Minibinder design against Halococcus cytidine deaminase

The target was cytidine deaminase from Halococcus.

Target sequence: MDDDELIDHAREATASAHVPYSEYRVGAALETADGTVFLGCNIENANYSNSLHAEEVALAEAVKNGHHDFARLAVASSERDGVLPCGMCRQSLSEFCDDDLRVLCDEEDSKSEYRLGELLPDAISAETLGR

Starting binder sequence: GFDVKKLIEEIKDLKPRETAFKVMKVLTQYVFDFNSKEDVEKLEELMEFLVNKFPNSTAWLEVDHYGNTWFDFEVEDEDGRTWAIGVFLRLLNQ

The two are predicted to dock like this:
């Protein structure tokens, strides 16, 4: 499956989101190294601190079913605005994914691609802590 | 309430990937009452339909330590690619 096809699946997953408060739908498609695709969408909670992010839903489902090696992540919003994983989602992804995870973000007429290591706020900390 | 017969009618002719998307979309929108057997029996009917239609699929309900209920569905498509969903089910507060 090519990158544009994976992004299309993330985009389609936005339709499943439960977002009564923000109306900002996010969808995710997380591909494992063996080619299994885990789908996720955001689920808002009245207690907003308990809301689930699309990336975390897909990651949780994959991990609890024994998948620990990931190749690509596609993320899309209903606004098709190049949405990136938030800082908390980046931290969650880093627990199970290496810095080479390809992160594909949906834009209306294009796409953006990042490596997970590029999205982390502090690459120096990993080297410093290892000392 | 959740109309499982309608959902089954809507997915009966769909391919594996489209089935997973449709199930995720429908189930995410409902609030389920697990104090009544009715909603559990409807979800069991859906799971039975899915695994009978797709021989290489799995479907099940999972309750985690915090009491959250997940509808899990995994299905292989015609090209051998596996599609998986875990739907966080919203339960009626009582």
């Amino acid at each position: 499956m090519d990158d544009d096809e994976l992004i299309d699946h993330a985009r389609e997953a936005t339709a499943s989101a439960h977002v009564p408060y923000s109306e900002y739908r996010v969808g995710a498609a997380l591909e494992t190294a063996d080619g299994t695709v885990f789908l996720g969408c955001n689920i808002e909670n009245a207690n907003y601190s308990n809301s689930l992010h699309a990336e975390e839903v897909a990651l949780a489902e994959a991990v609890k079913n024994g998948h620990h090696d990931f190749a690509r992540l596609a993320v899309a919003s209903s606004e098709r605005d190049g949405v990136l994983p938030c800082g908390m989602c980046r931290q969650s992804l880093s627990e199970f994914c290496d810095d080479d995870l390809r992160v594909l973000c949906d834009e209306e007429d294009s796409k953006s691609e990042y490596r997970l290591g590029e999205l982390l706020p502090d690459a120096i900390s990993a080297e410093t802590l290892g000392r | 309430g959740f109309d499982v017969k309608k959902l089954i009618e809507e997915i009966k002719d769909l391919k594996p990937r489209e089935t997973a998307f449709k199930v995720m979309k429908v189930l995410t929108q409902y609030v389920f009452d697990f104090n009544s057997k009715e909603d559990v029996e409807k979800l069991e009917e859906l799971m039975e339909f899915l695994v009978n239609k797709f021989p290489n699929s799995t479907a099940w309900l999972e309750v985690d330590h915090y009491g959250n209920t997940w509808f899990d569905f995994e299905v292989e498509d015609e090209d051998g690619r596996t599609w998986a969903i875990g739907v966080f089910l919203r339960l009626l507060n009582q």

All structures and effects on binding described here were inferred by computation, and none was observed in an experiment.

1. The first mutant was E74S+F88P, and predicted binding was greatly improved. The starting design could not be placed reliably on the target, whereas the mutant had a defined pose. P88, in the binder's third strand, lay against target I43, L52 and V57, a nonpolar patch that may suit a compact proline ring. S74, in the second strand, made no lasting contact, although removing a negative charge could have helped against this acidic target. The comparison did not separate the two edits, and both were carried forward as the baseline.

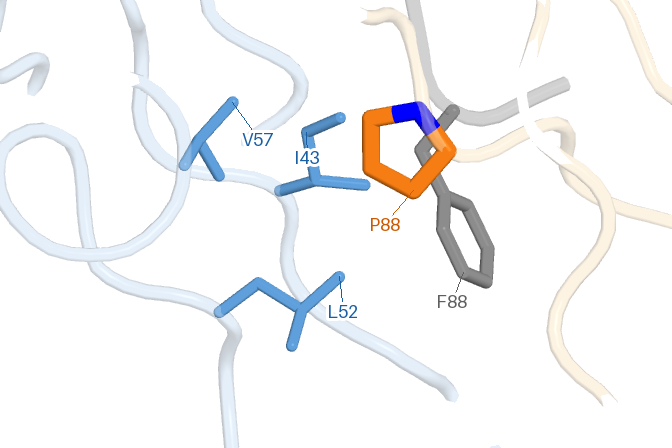
F88P is shown with the old side chain in gray, the new one in orange, and target I43, L52 and V57 in blue. Dashes in these pictures mark polar contacts in a single prediction; the discussion ignores those that don't recur across predictions.

2. D72N, in the second strand, reduced predicted binding. The aspartate had formed a salt bridge with target K64 while resting against the like-charged target E61. Asparagine still touched E61 but offered K64 only a neutral hydrogen bond. The salt bridge was probably worth more than relief from the nearby repulsion, and the baseline kept D72.

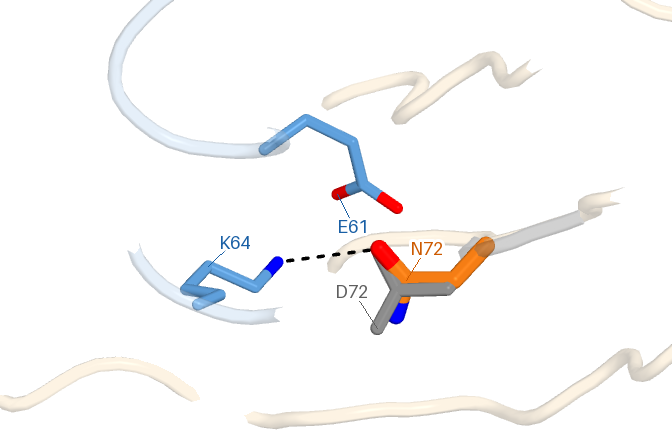
D72N is shown with target E61 and K64.

3. With F21V, predicted binding was essentially unchanged. From the binder's second helix, phenylalanine had covered target H9, E12, A13 and L39. Of these, valine reached only E12, while its backbone hydrogen-bonded to target S16. Binder M24 and K25 gained contacts with target G40 and A15, respectively, and binder E62, W70 and I85 each lost some packing. The gains may have offset the losses. The edit was not adopted.

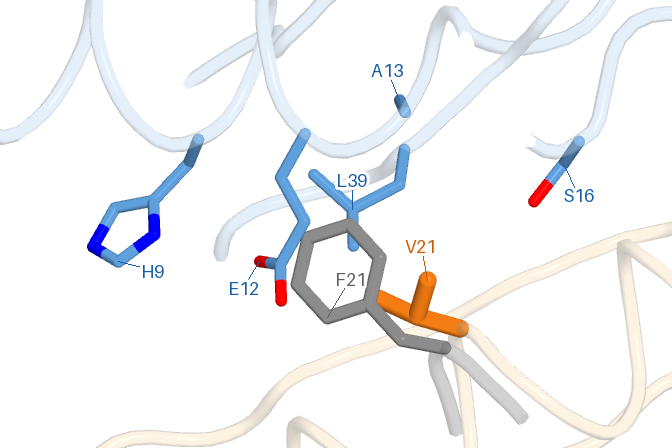
F21V is shown with target H9, E12, A13, S16 and L39.

4. M24W+D72Y was computed to be strongly unfavorable, and the mutant had no reliable pose. In the baseline, M24 of the second helix fitted among target A13, S16, L39 and C41, where a rigid indole might be too bulky to replace a flexible methionine. Tyrosine at binder position 72 also removed the charge that paired with target K64. Either edit could have been responsible, and neither was kept.

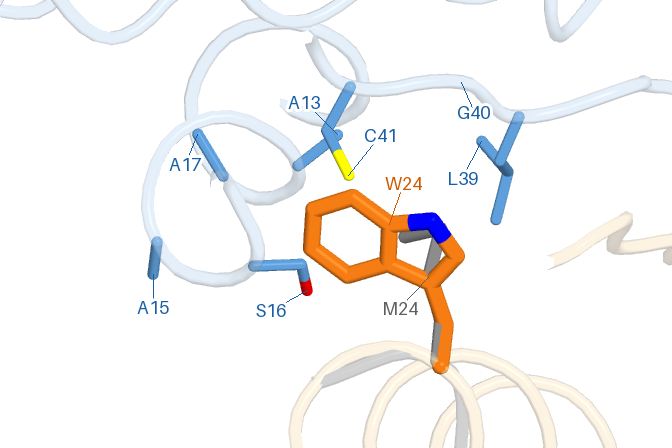
M24W is overlaid on the baseline pose, with target A13, A15, S16, A17, L39, G40 and C41.

5. Predicted binding was reduced by R17N, in the second helix. Arginine had lain against target H9, hydrogen-bonded to it and formed a salt bridge with target E12. The short, neutral asparagine only grazed H9, suggesting that this site needed reach, positive charge or both. Binder W70 and P88 also lost contact with target V57, although W70 gained target K64. R17 was retained.

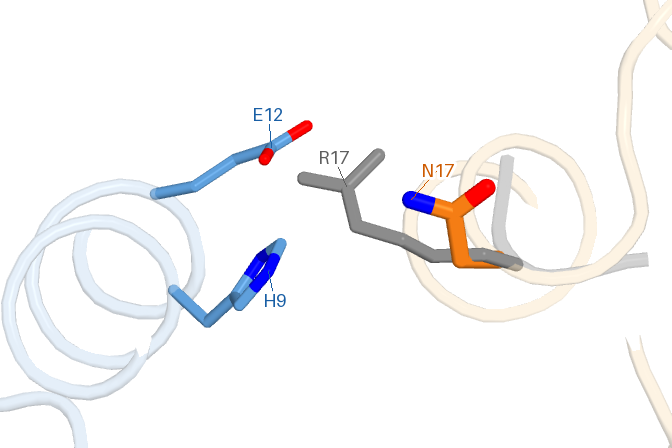
R17N is shown with target H9 and E12.

6. For M24W+W83S+R90S, predicted binding was sharply reduced, and no dependable pose remained. W83, in the third strand, had spread over target M1, H9, V37 and L39. R90, in a binder loop, had touched target H18 and I43 and hydrogen-bonded to the histidine. Serines were probably too small to replace either side chain. M24W had now appeared in two mutants that lost their pose, but never alone, so its share was uncertain. The baseline stood.

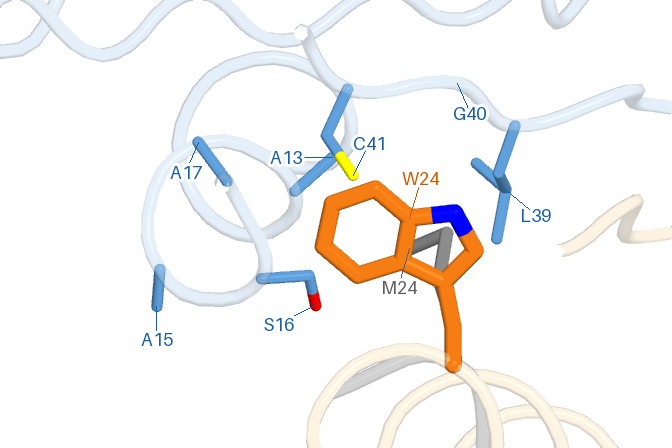
M24W from this mutant is laid onto the baseline pose, with target A13, A15, S16, A17, L39, G40 and C41.

7. F21K+Q29Y+R81V was computed to be highly unfavorable and could not be placed with confidence. Lysine put a charge where F21 had covered a partly nonpolar surface. Tyrosine replaced a glutamine that hydrogen-bonded to the backbone of target S16 and A17. Valine could not reproduce the salt bridge from R81, in the third strand, to target E31, or its hydrogen bond to the backbone of target G35. Any of these changes might have mattered, and all were discarded.

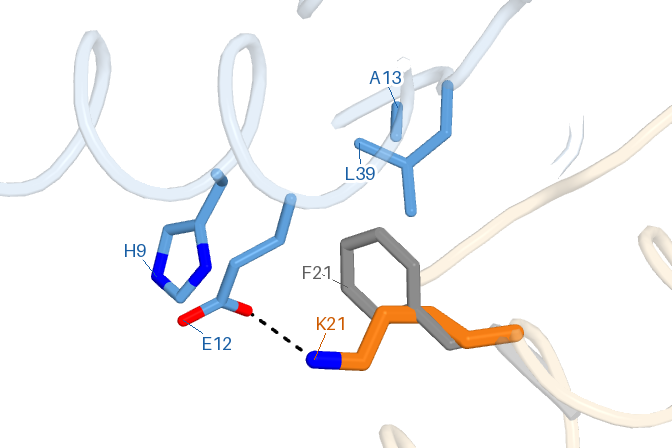
F21K is shown with target H9, E12, A13 and L39.

8. K15S+V31E+L91I improved predicted binding. All three positions lay in binder loops, and none made steady contact with the target before or after. The only contact changes were that binder W70 and P88 no longer rested on target V57, which did not explain the gain. The three edits entered the baseline together.

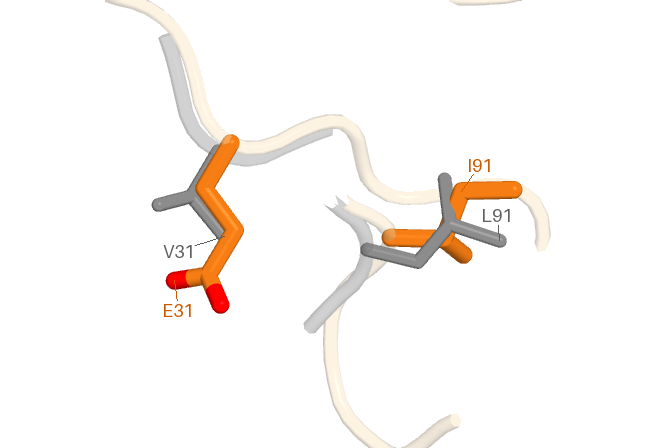
L91I and V31E are shown, with no target residue near enough to draw.

9. F21A reduced predicted binding. The ring's contacts with target H9, E12, A13 and L39 gave way to a faint touch on target S16. Binder M24 again gained target G40, but binder T28 lost its hydrogen bond to the S16 backbone. Since valine had been tolerated in the earlier baseline, position 21 seemed to need some nonpolar bulk, though not necessarily a ring. F21 stayed.

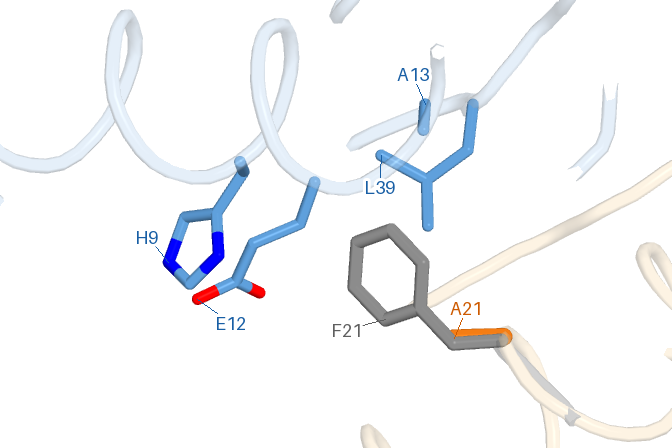
F21A is shown with target H9, E12, A13 and L39.

10. W60E, in the first strand, was computed to be favorable. Tryptophan had leaned on target N65, whereas glutamate had no persistent partner, so the contacts did not account for the result. One possibility is that a polar side chain suited this position better than a large aromatic one. This mutant became the baseline.

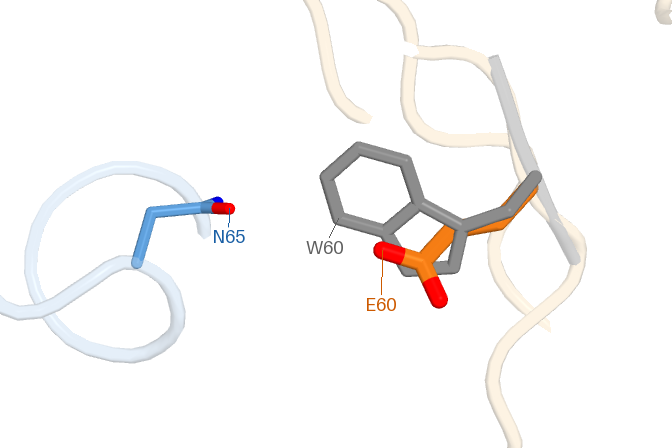
W60E is shown with target N65.

11. With E62N+R81Y+T82I, predicted binding was reduced. Asparagine at position 62, in the first strand, lost the salt bridge to target K64. Y81 still touched target M1 and hydrogen-bonded to its backbone, but gave up arginine's links to target E31 and G35. I82 preserved threonine's contact with target T36 and its backbone pairing with target V37. Binder M24 also lost target C41. The missing salt bridges were a plausible cause, though no edit was isolated, and none was kept.

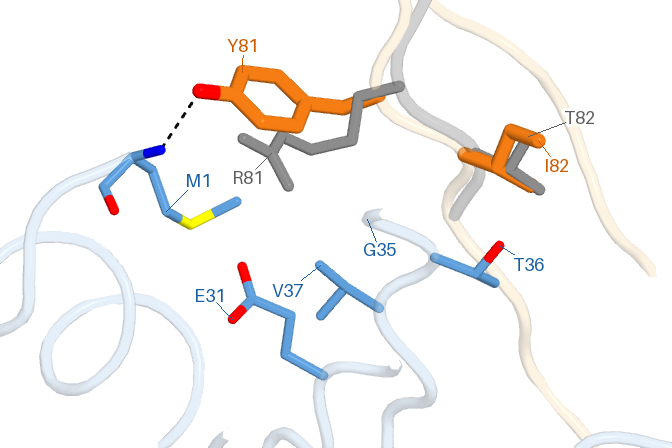
R81Y and T82I are shown with target M1, E31, G35, T36 and V37.

12. W83Y+A84P greatly reduced predicted binding and left no trustworthy pose. A84, in the third strand, had touched target F38 and formed backbone hydrogen bonds with target V37 and L39, pairing a binder strand with a target strand. Proline lacks the amide hydrogen used in such pairing and could have disrupted it. Tyrosine may also have covered less of the target than W83 did. Both edits were dropped.

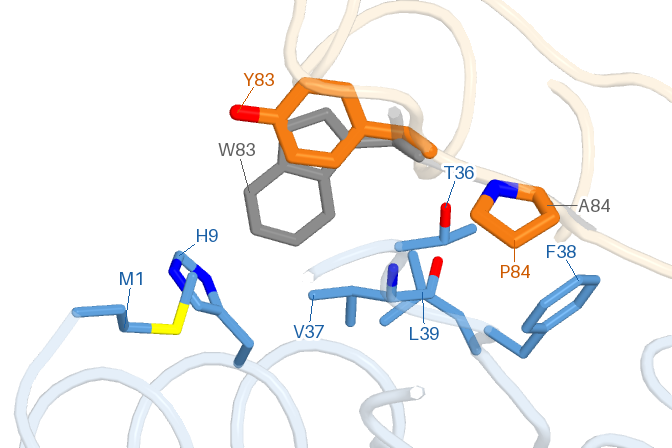
W83Y and A84P are overlaid on the baseline pose, with target M1, H9, T36, V37, F38 and L39.

13. P88F, a return to the starting residue, was computed to be unfavorable. In this baseline proline touched target I43, L52 and once more V57, while phenylalanine reached only L52. Binder M24 lost target C41, binder W70 lost target A60, and binder T28 exchanged its hydrogen bond to target S16 for simple packing. This supported a contribution from proline itself, although the pose survived without it. P88 was kept.

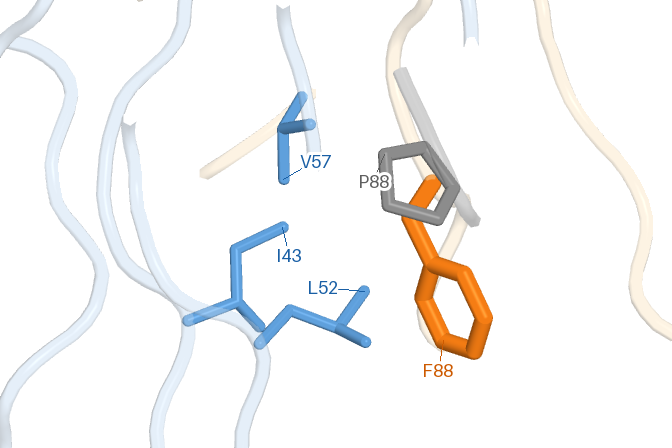
P88F is shown with target I43, L52 and V57.

14. Predicted binding was greatly reduced by I85S, in the third strand. Isoleucine had rested on target L39, whereas serine only brushed target L39 and E61. Binder W83 lost its own contact with L39 as well. Such a large effect from one edit suggested that I85 supported the hydrophobic cluster around that leucine, and the baseline retained it.

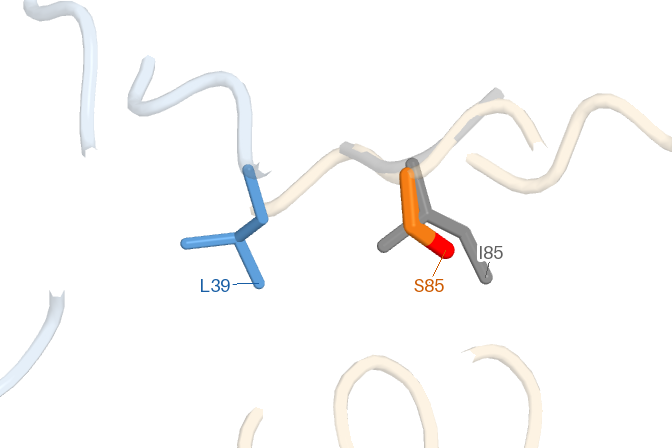
I85S is shown with target L39.

15. T28S+W83Y+G86N was computed to be very unfavorable, with no well-defined pose. Serine retained a hydroxyl like the one T28 offered to the backbone of target S16. Tyrosine replaced the broad indole of W83, and asparagine added a side chain where G86, in the third strand, had skimmed target V57 and E61. Lost packing and new crowding were both plausible but could not be told apart. The baseline did not change.

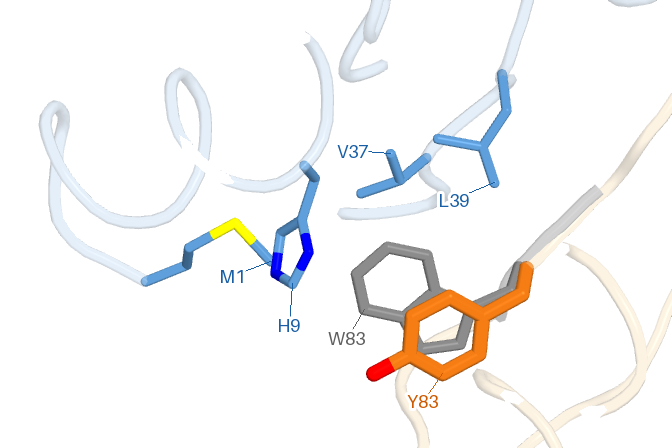
W83Y is overlaid on the baseline pose, with target M1, H9, V37 and L39.

16. For T28S+I85F+R90K, predicted binding was much reduced. S28 kept the hydrogen bond to the backbone of target S16. F85 made only glancing contact with target L39 and E61, and K90 held target H18 but lost I43. Binder W70 came away from target A60 and K64, while binder K25 gained target A15. Taken with I85S, this hinted that position 85 depended on shape as well as hydrophobicity, although the other edits may have contributed. None was adopted.

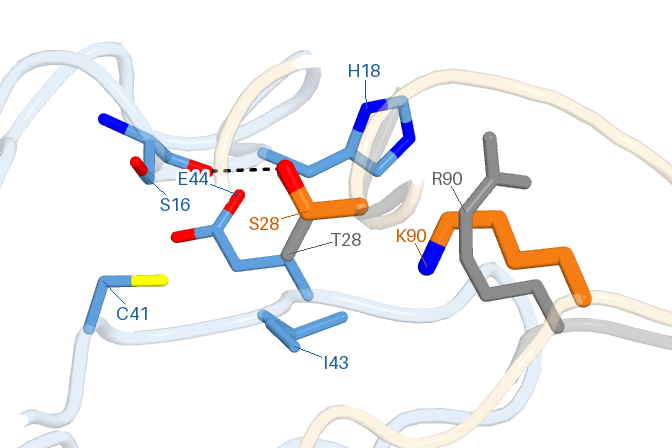
R90K and T28S are shown with target S16, H18, C41, I43 and E44.

The best design overall was mutant 10, which carried K15S+V31E+W60E+E74S+F88P+L91I. Its predicted binding was greatly improved over the start, and its interface was modelled with confidence.

Final binder sequence: GFDVKKLIEEIKDLSPRETAFKVMKVLTQYEFDFNSKEDVEKLEELMEFLVNKFPNSTAELEVDHYGNTWFDFSVEDEDGRTWAIGVPLRILNQ

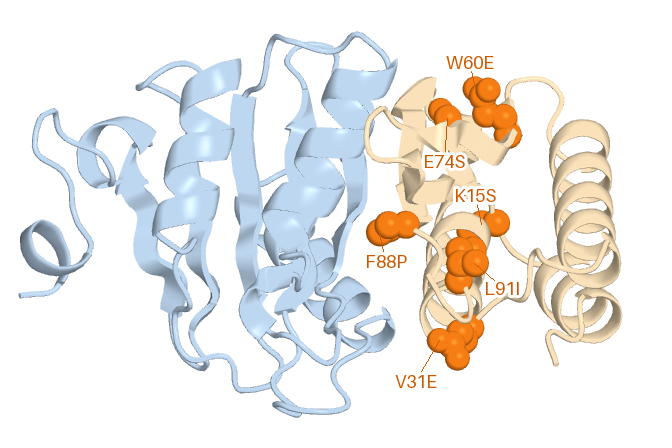
The whole final complex is shown with the target in pale blue, the binder in pale orange, and the side chains that differ from the start as orange spheres.

Against this target, the predictions favored a binder whose third strand paired with the backbone of target V37 and L39 through positions 82 and 84, with nonpolar side chains gathered around L39. That cluster comprised binder I85, W83, M24 and F21. The support was clearest for isoleucine at 85, while position 21 accepted phenylalanine or valine. Further along the strand, proline at 88 was preferred to phenylalanine against target I43, L52 and V57.

Around this core, the predictions favored complementary charges: binder R17 against target E12, binder D72 against target K64 and, on less direct evidence, binder R81 against target E31 and binder E62 against K64. Binder K25 and T28 hydrogen-bonded to target S16, binder W70 covered target A60 and K64, and binder R90 reached target H18 and I43. Glutamate was preferred to tryptophan at binder position 60 despite making no steady contact.

The single edits argued against neutral asparagine at binder positions 17 and 72, alanine at 21, phenylalanine at 88 and especially serine at 85. Tryptophan at 24, smaller residues at 83, proline at 84, phenylalanine at 85 and lysine at 21 also looked worth avoiding, although each was computed to be unfavorable only in combination with other edits.